Student: Which surface of the target does the binder cover?

Tutor: A patch of short helices and neighbouring loops, where aromatic and aliphatic side chains lie among charged ones. The structures are modeled, so every effect on binding is a prediction rather than a measurement.

Student: Here is the target, a nucleotide kinase from Elizabethkingia, or possibly one domain of it: MKKHLLIHGDLRSGKSLLIKNLLNNRTVFKIYCKDPFILSTNFLWSYGAEEKQVLHFEDVNKSIDPREFILYTGFIPVDTQGHKIFTINPRLIIEYSNEIEIPNEHSFIRMFHVVNTNTISYREIISLIHKWNEYTWNK

And here is the starting minibinder, 87 residues long: QILKFKFDVTKPKDAAEFMEEMKEEFKRRLEEVVVNSDKIVEDMYELYGQFLEAFFEAVEKGIIDRKQFIDLAIELYDMILDAEEAQ

Modelled complex:
Amino acid sequence: MKKHLLIHGDLRSGKSLLIKNLLNNRTVFKIYCKDPFILSTNFLWSYGAEEKQVLHFEDVNKSIDPREFILYTGFIPVDTQGHKIFTINPRLIIEYSNEIEIPNEHSFIRMFHVVNTNTISYREIISLIHKWNEYTWNK
Amino acid sequence: QILKFKFDVTKPKDAAEFMEEMKEEFKRRLEEVVVNSDKIVEDMYELYGQFLEAFFEAVEKGIIDRKQFIDLAIELYDMILDAEEAQ
């Protein structure tokens, strides 16, 4: 079972350094996202994203509901002409620009491991990086 | 079987019927996983992606209620995770 990562916290709380370590030796598709539903044209790009291990949503505004990122947990459809549907299951890193309110519903908590960089300990960071690397290889 | 849904998602009535049929199809497949093979989970992932693709533009344009769509997407994905755990 895969969990995606949601990383939030104040400026200079260490989000960038943490993400740099998580992305090390990964193929990454980076997305600067103002609204997940404005990405309809970016879905047409998703051929390239199918070859990436990680989708990294950078600098997400706190007004965006984190539940909406479930839209990217499935597979990427190919073009609309004689297309092939195939499944990719990329790992998501959702990086919020600020600390946010986290959904407390069971379905969300099941799908996303939430990291608050204002409060995470060094020991927890090391454990997170270790588990993150295990998930990638176990697929 | 997956592409039997011949609804125009830009019409609210058809979209509501499509959403309900997707939910029922996932429930049926989840029951089959308990007695059947790993291929069912792969098919559920494919059907989930087809659902997202079919609705994405209509939701973006405000034709389909955004919260309702997200709620269903979460429910469908939750059933995929249940299916994976049942294997």
């Amino acid at each position: 079972m895969k969990k995606h990562l949601l990383i939030h916290g104040d400026l200079r709380s260490g989000k960038s350094l943490l993400i740099k370590n998580l992305l090390n030796n990964r193929t990454v598709f980076k997305i600067y996202c103002k609204d997940p539903f404005i990405l309809s044209t970016n879905f047409l790009w998703s051929y390239g994203a199918e070859e990436k291990q990680v989708l990294h949503f950078e600098d997400v505004n706190k007004s965006i509901d984190p539940r909406e990122f479930i839209l990217y947990t499935g597979f990427i459809p190919v073009d609309t002409q004689g297309h092939k549907i195939f499944t990719i299951n990329p790992r998501l890193i959702i990086e919020y620009s600020n600390e946010i309110e986290i959904p407390n519903e069971h379905s969300f908590i099941r799908m996303f491991h939430v990291v608050n960089t204002n409060t995470i300990s060094y020991r927890e960071i090391i454990s997170l990086i270790h588990k993150w690397n295990e998930y990638t290889w176990n697929k | 079987q997956i592409l039997k849904f011949k609804f125009d998602v830009t019409k609210p009535k058809d979209a509501a019927e499509f959403m309900e049929e997707m939910k029922e199809e996932f429930k049926r497949r989840l029951e089959e996983v308990v007695v059947n093979s790993d291929k069912i989970v792969e098919d559920m992932y494919e059907l989930y992606g087809q659902f997202l693709e079919a609705f994405f533009e209509a939701v973006e344009k405000g034709i389909i209620d955004r919260k309702q769509f997200i709620d269903l997407a979460i429910e469908l994905y939750d059933m995929i995770l249940d299916a994976e755990e049942a294997q």

Each step alters the template, meaning the best design so far. What comes of Y to W at position 48 with E to F at 53?

Tutor: Predicted binding is about unchanged, so the template stays. Both substitutions put large aromatic rings on the binder's second helix, but the model cannot place the binder reliably with or without them.

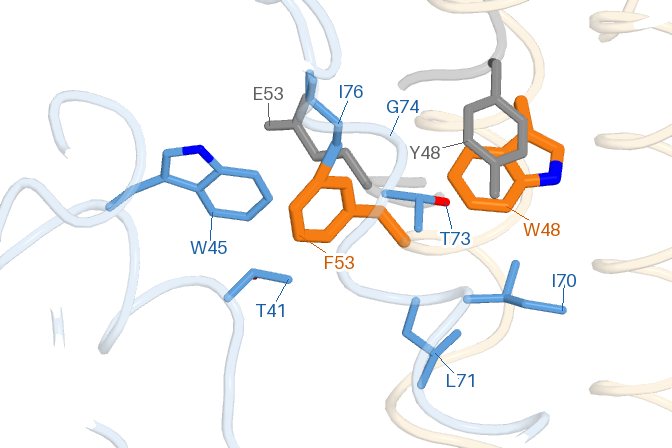
Y to W at 48 and E to F at 53 with target T41, L71 and G74, showing old side chains in gray, new ones in orange and target residues in blue. In every panel, a dashed line is a polar contact in that particular model; the description keeps to bonds found in a majority of the models.

Student: How about Y to R at 45 with I to K at 70?

Tutor: That pair scores below the template. Hydrophobic side chains on the second and third helices become positively charged. Losing nonpolar surface may matter, but there are no dependable contacts to show it.

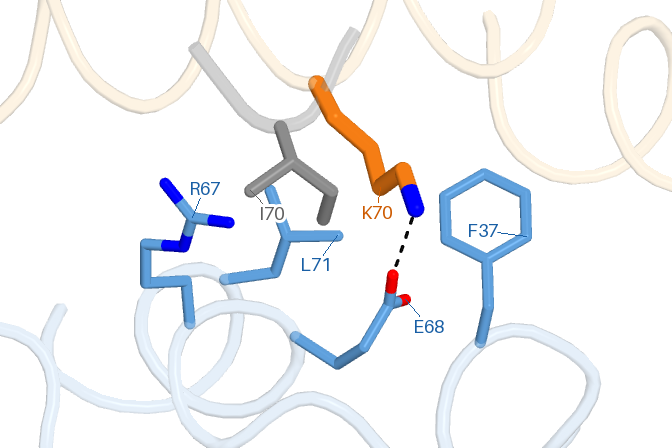
I to K at 70, with target F37, R67, E68 and L71.

Student: And Y to W at 45 with E to D at 60?

Tutor: It scores about level with the template and is not kept. Both substitutions on the second helix preserve their chemistry, aromatic and acidic, and the binder's placement remains uncertain.

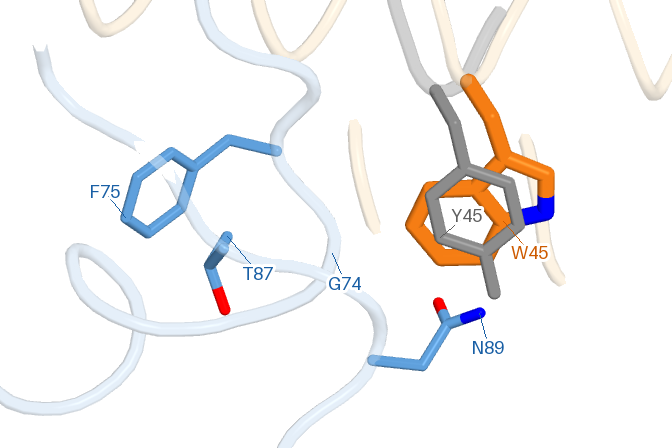
Y to W at 45, with target G74, F75, T87 and N89.

Student: What about I to F at 70 with I to V at 74?

Tutor: The variant is predicted to bind more weakly. These third-helix positions stay hydrophobic, one growing and one shrinking. Shape could be the issue, though without a settled pose that is a guess.

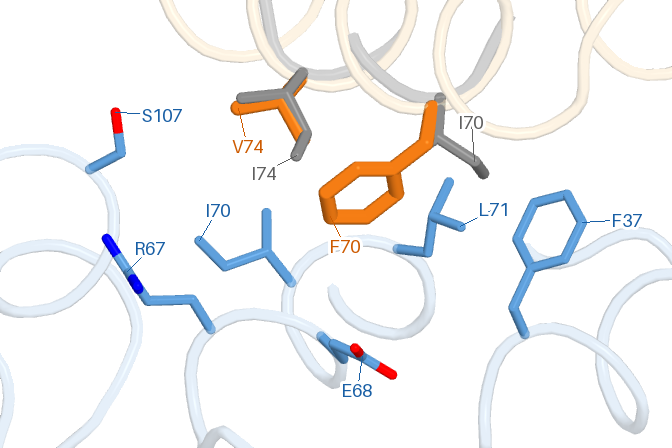
I to F at 70 and I to V at 74, with target F37, E68, L71 and S107.

Student: Q to L at 50 with I to D at 70?

Tutor: Less likely to bind, by the model. The second helix loses an amide and the third gains an acid, and again no reliable contacts explain the result. Every variant so far that replaces binder I70 has fallen behind, though always with a second substitution.

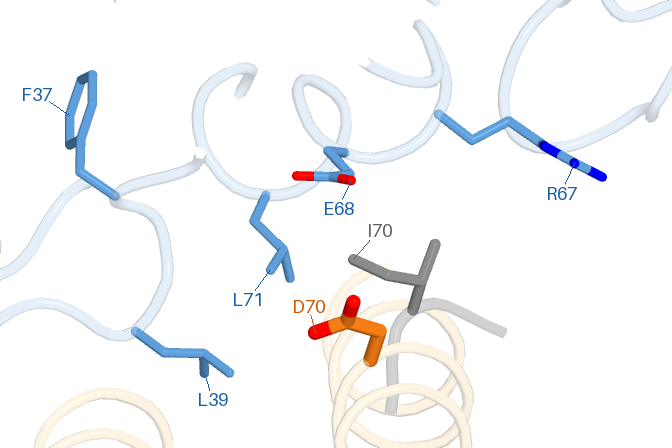
I to D at 70, with target F37, L39, R67, E68 and L71.

Student: What happens with F to A at 69 and D to N at 82?

Tutor: Together they are predicted to boost binding, and this becomes the template. The binder now has a credible pose. On its third helix, A69 grazes target L71 and N82 lightly touches target R110. Such faint contacts explain little. Perhaps removing the bulky ring lets the helix settle against the target, but either substitution could be responsible.

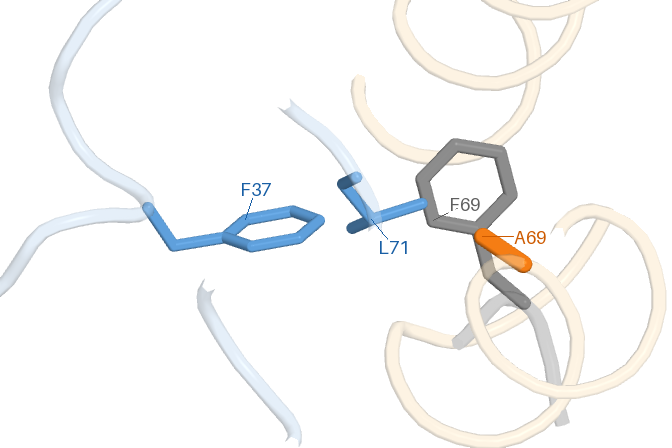
F to A at 69, with target F37 and L71.

Student: From there, V to K at 59 with R to M at 66?

Tutor: That scores far below the new template. Binder V59, on the second helix, has no consistent contact with the target. R66, on the third, lies against target F37 and forms a salt bridge with target E68. Methionine keeps a long side chain but lacks the charge, a plausible reason the pose becomes uncertain, although K59 may contribute.

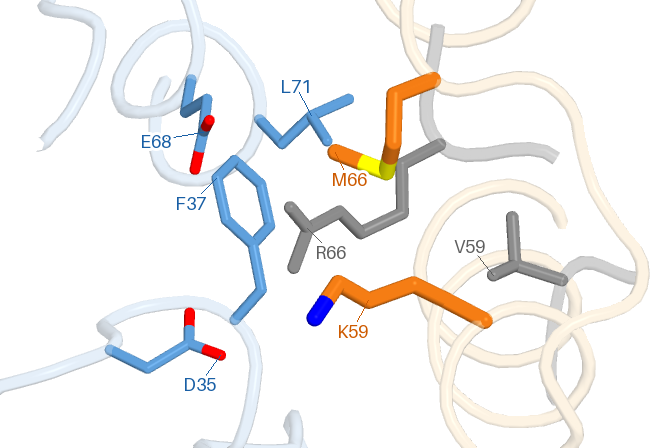
R to M at 66 and V to K at 59, with target D35, F37, E68 and L71.

Student: E to K at 53 with R to G at 66?

Tutor: These are predicted to diminish binding. In the template, binder E53 rests on target T41 and hydrogen-bonds to it. Lysine reverses that charge, while glycine at 66 removes the side chain that reaches target F37 and E68. The model no longer finds a dependable pose.

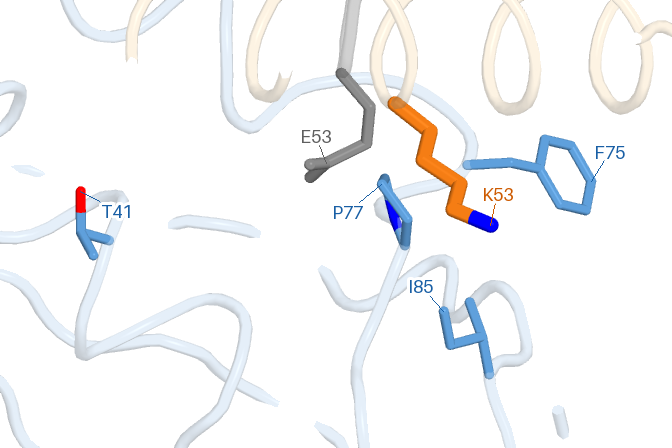
E to K at 53, with target T41, F75, P77 and I85.

Student: How does Q to H at 1 with D to N at 78 fare?

Tutor: By the model, it is less likely to bind. Binder Q1, in the opening loop, has no stable target contact, while D78 on the third helix pairs with target R110. Asparagine has a similar shape but no charge. That may help explain why the placement turns uncertain, but the histidine's effect cannot be separated out.

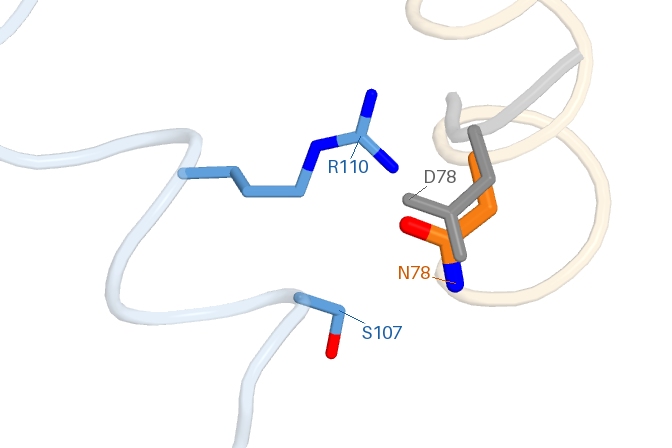
D to N at 78, with target S107 and R110.

Student: And L to V at 52 with R to D at 66?

Tutor: It is predicted to bind much more weakly, with no trustworthy pose. Binder L52, on the second helix, sits against target L71 and G74, and valine has less reach. Aspartate at 66 puts a negative charge where arginine pairs with target E68, so repulsion is a reasonable suspicion.

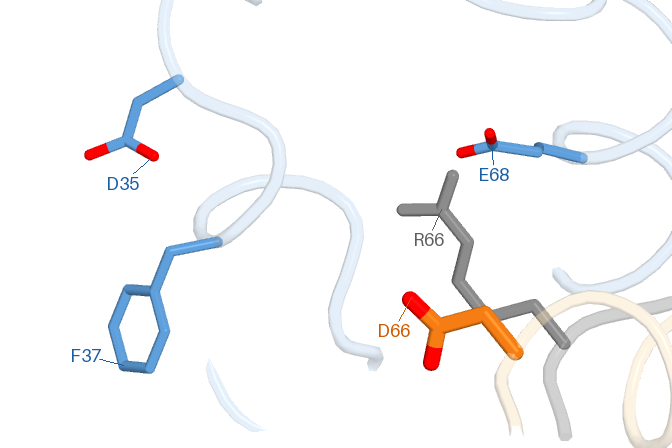
R to D at 66, with target D35, F37 and E68.

Student: What of E to G at 53 with D to Q at 78?

Tutor: This scores far above the template and replaces it. Binder G53 gives up the hydrogen bond to target T41 and just brushes target F75 and P77. Q78 loses the salt bridge to target R110 and has no steady partner.

The pose also shifts. Binder Y45 and Y48 now meet target M111, and binder E46 meets target F75. Meanwhile binder Y48 leaves target T73 and G74, and binder I74 leaves target I70. Glycine may make room for this new seating, though neither substitution is tested alone. Evidently the salt bridge from 78 is dispensable in this pose.

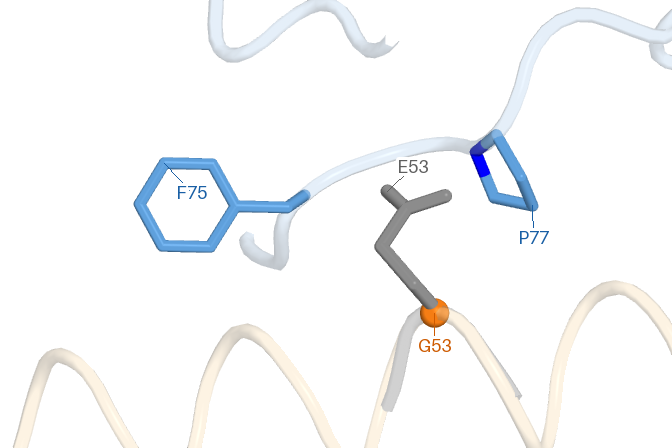
E to G at 53, with target F75 and P77 and the old binder laid onto the new pose.

Student: R to N at 66 with I to K at 70?

Tutor: That variant is much less likely to bind, by the model, and has no reliable placement. Asparagine is short and neutral, so it probably cannot replace arginine's contacts with target F37 and E68. Binder I70 nestles against target R67, E68 and L71, where a compact hydrophobic side chain may fit better than lysine.

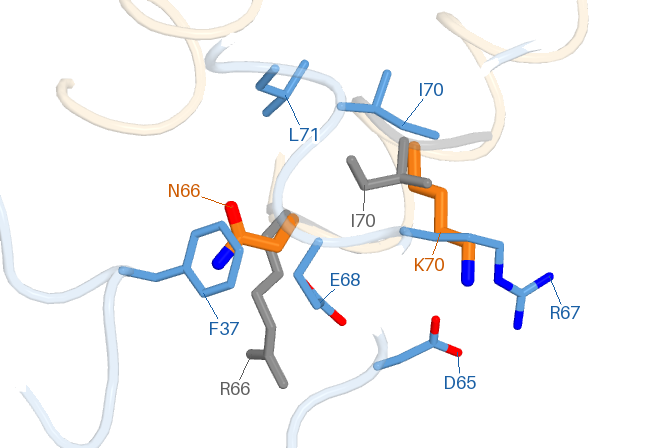
I to K at 70 and R to N at 66, with target F37, R67, E68 and L71.

Student: What about Y to L at 45 with G to S at 49?

Tutor: The design is predicted to bind more tightly and becomes the template. Leucine only skims target M111, where tyrosine packs against it. Binder G49, also on the second helix, shares a backbone hydrogen bond with target F75. Serine keeps that bond and adds packing against target G74 and F75. A small side chain fitting snugly against this loop is the likelier explanation, though leucine may help too.

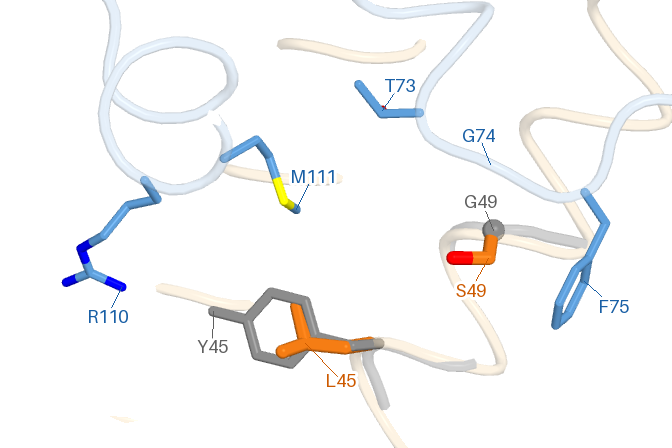
G to S at 49 and Y to L at 45, with target G74, F75 and M111.

Student: L to Q at 45 with F to K at 55?

Tutor: The pair is predicted to diminish binding sharply, and the pose becomes uncertain. Binder L45 touches target M111 only lightly, as does binder F55 with target L71, so direct contacts hardly account for so large a drop. Making both polar might disturb the second helix's packing within the binder.

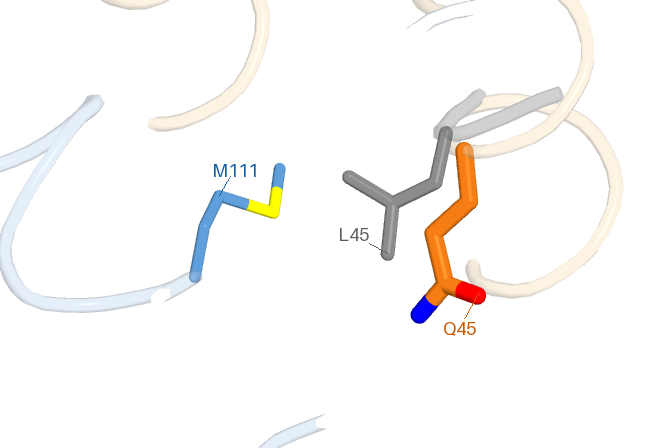
L to Q at 45, with target M111.

Student: And L to E at 3 with L to M at 52?

Tutor: It scores far below the template. Methionine keeps leucine's contact with target G74, but glutamate in the opening loop loses the packing that binder L3 makes on target T87. Binder Q1 also loses its backbone hydrogen bond to T87, binder E57 its salt bridge to target K84, and binder E60 its hydrogen bond to the backbone of target T41.

New contacts, from binder E60 to target W45 and binder R66 to target L39, apparently do not compensate. I suspect the loop's release, but methionine is not cleared.

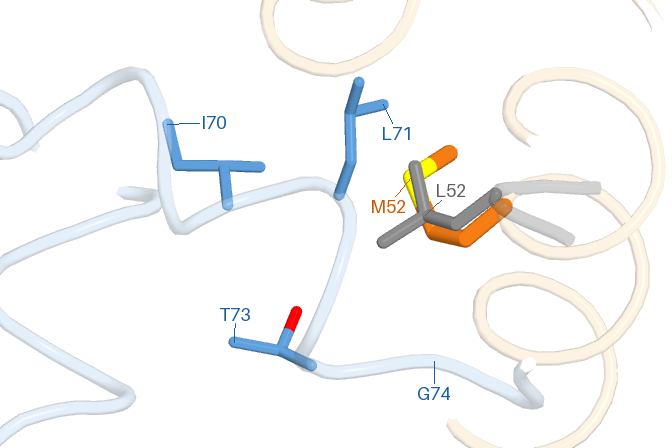
L to M at 52, with target I70, L71, T73 and G74.

Student: Q to M at 50 with A to V at 73?

Tutor: That is predicted to bind more weakly. Methionine lies on target F75 as glutamine does, and valine on the third helix presses against target I70, which alanine only grazes. Yet binder Y48 loses target M111, and binder E57 loses its salt bridge to target K84. Extra bulk may nudge the helices out of position.

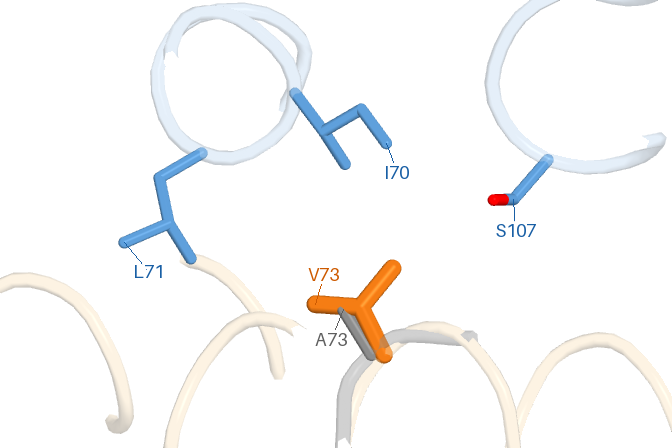
A to V at 73, with target I70, L71 and S107.

Student: Which design comes out best overall?

Tutor: The template carrying L45, S49, G53, A69, Q78 and N82. It scores far above the start, and its modeled interface is confident: QILKFKFDVTKPKDAAEFMEEMKEEFKRRLEEVVVNSDKIVEDMLELYSQFLGAFFEAVEKGIIDRKQAIDLAIELYQMILNAEEAQ

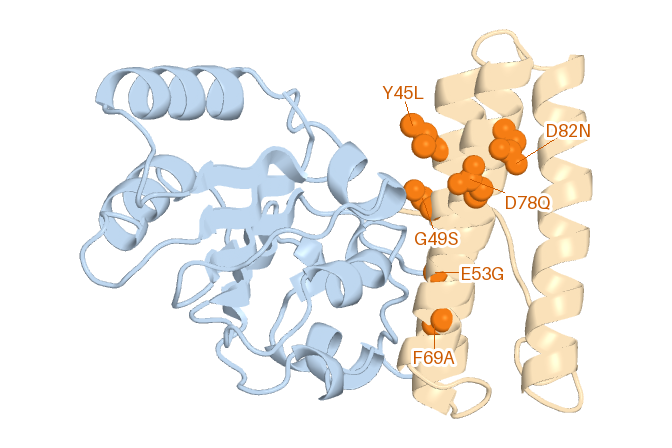
The whole final complex, with the target in pale blue, the binder in pale orange and side chains that differ from the start as orange spheres.

Student: So what does this target want from a binder?

Tutor: The predictions favor a second helix lying close along the target loop from G74 to P77. Small binder residues, S49 and G53, suit that approach, with E46, Q50, L52 and the aromatic F56 packing around them. Binder E60 hydrogen-bonds to target T41, E57 pairs with target K84, and Q1 and L3 hold the opening loop against target T87.

On the third helix, they favor R66 for target F37 and E68, and a small A69 and aliphatic I70 against target L71. Binder Y77 covers target H106, S107, R110 and M111, with binder Y48 also on M111, and binder E84 pairs with target R110.

They disfavor replacing binder R66 or I70, putting polar or charged residues at 3, 45 or 55, and adding hydrophobic bulk at 50 and 73. Every step pairs its substitutions, so each of these preferences remains an inference.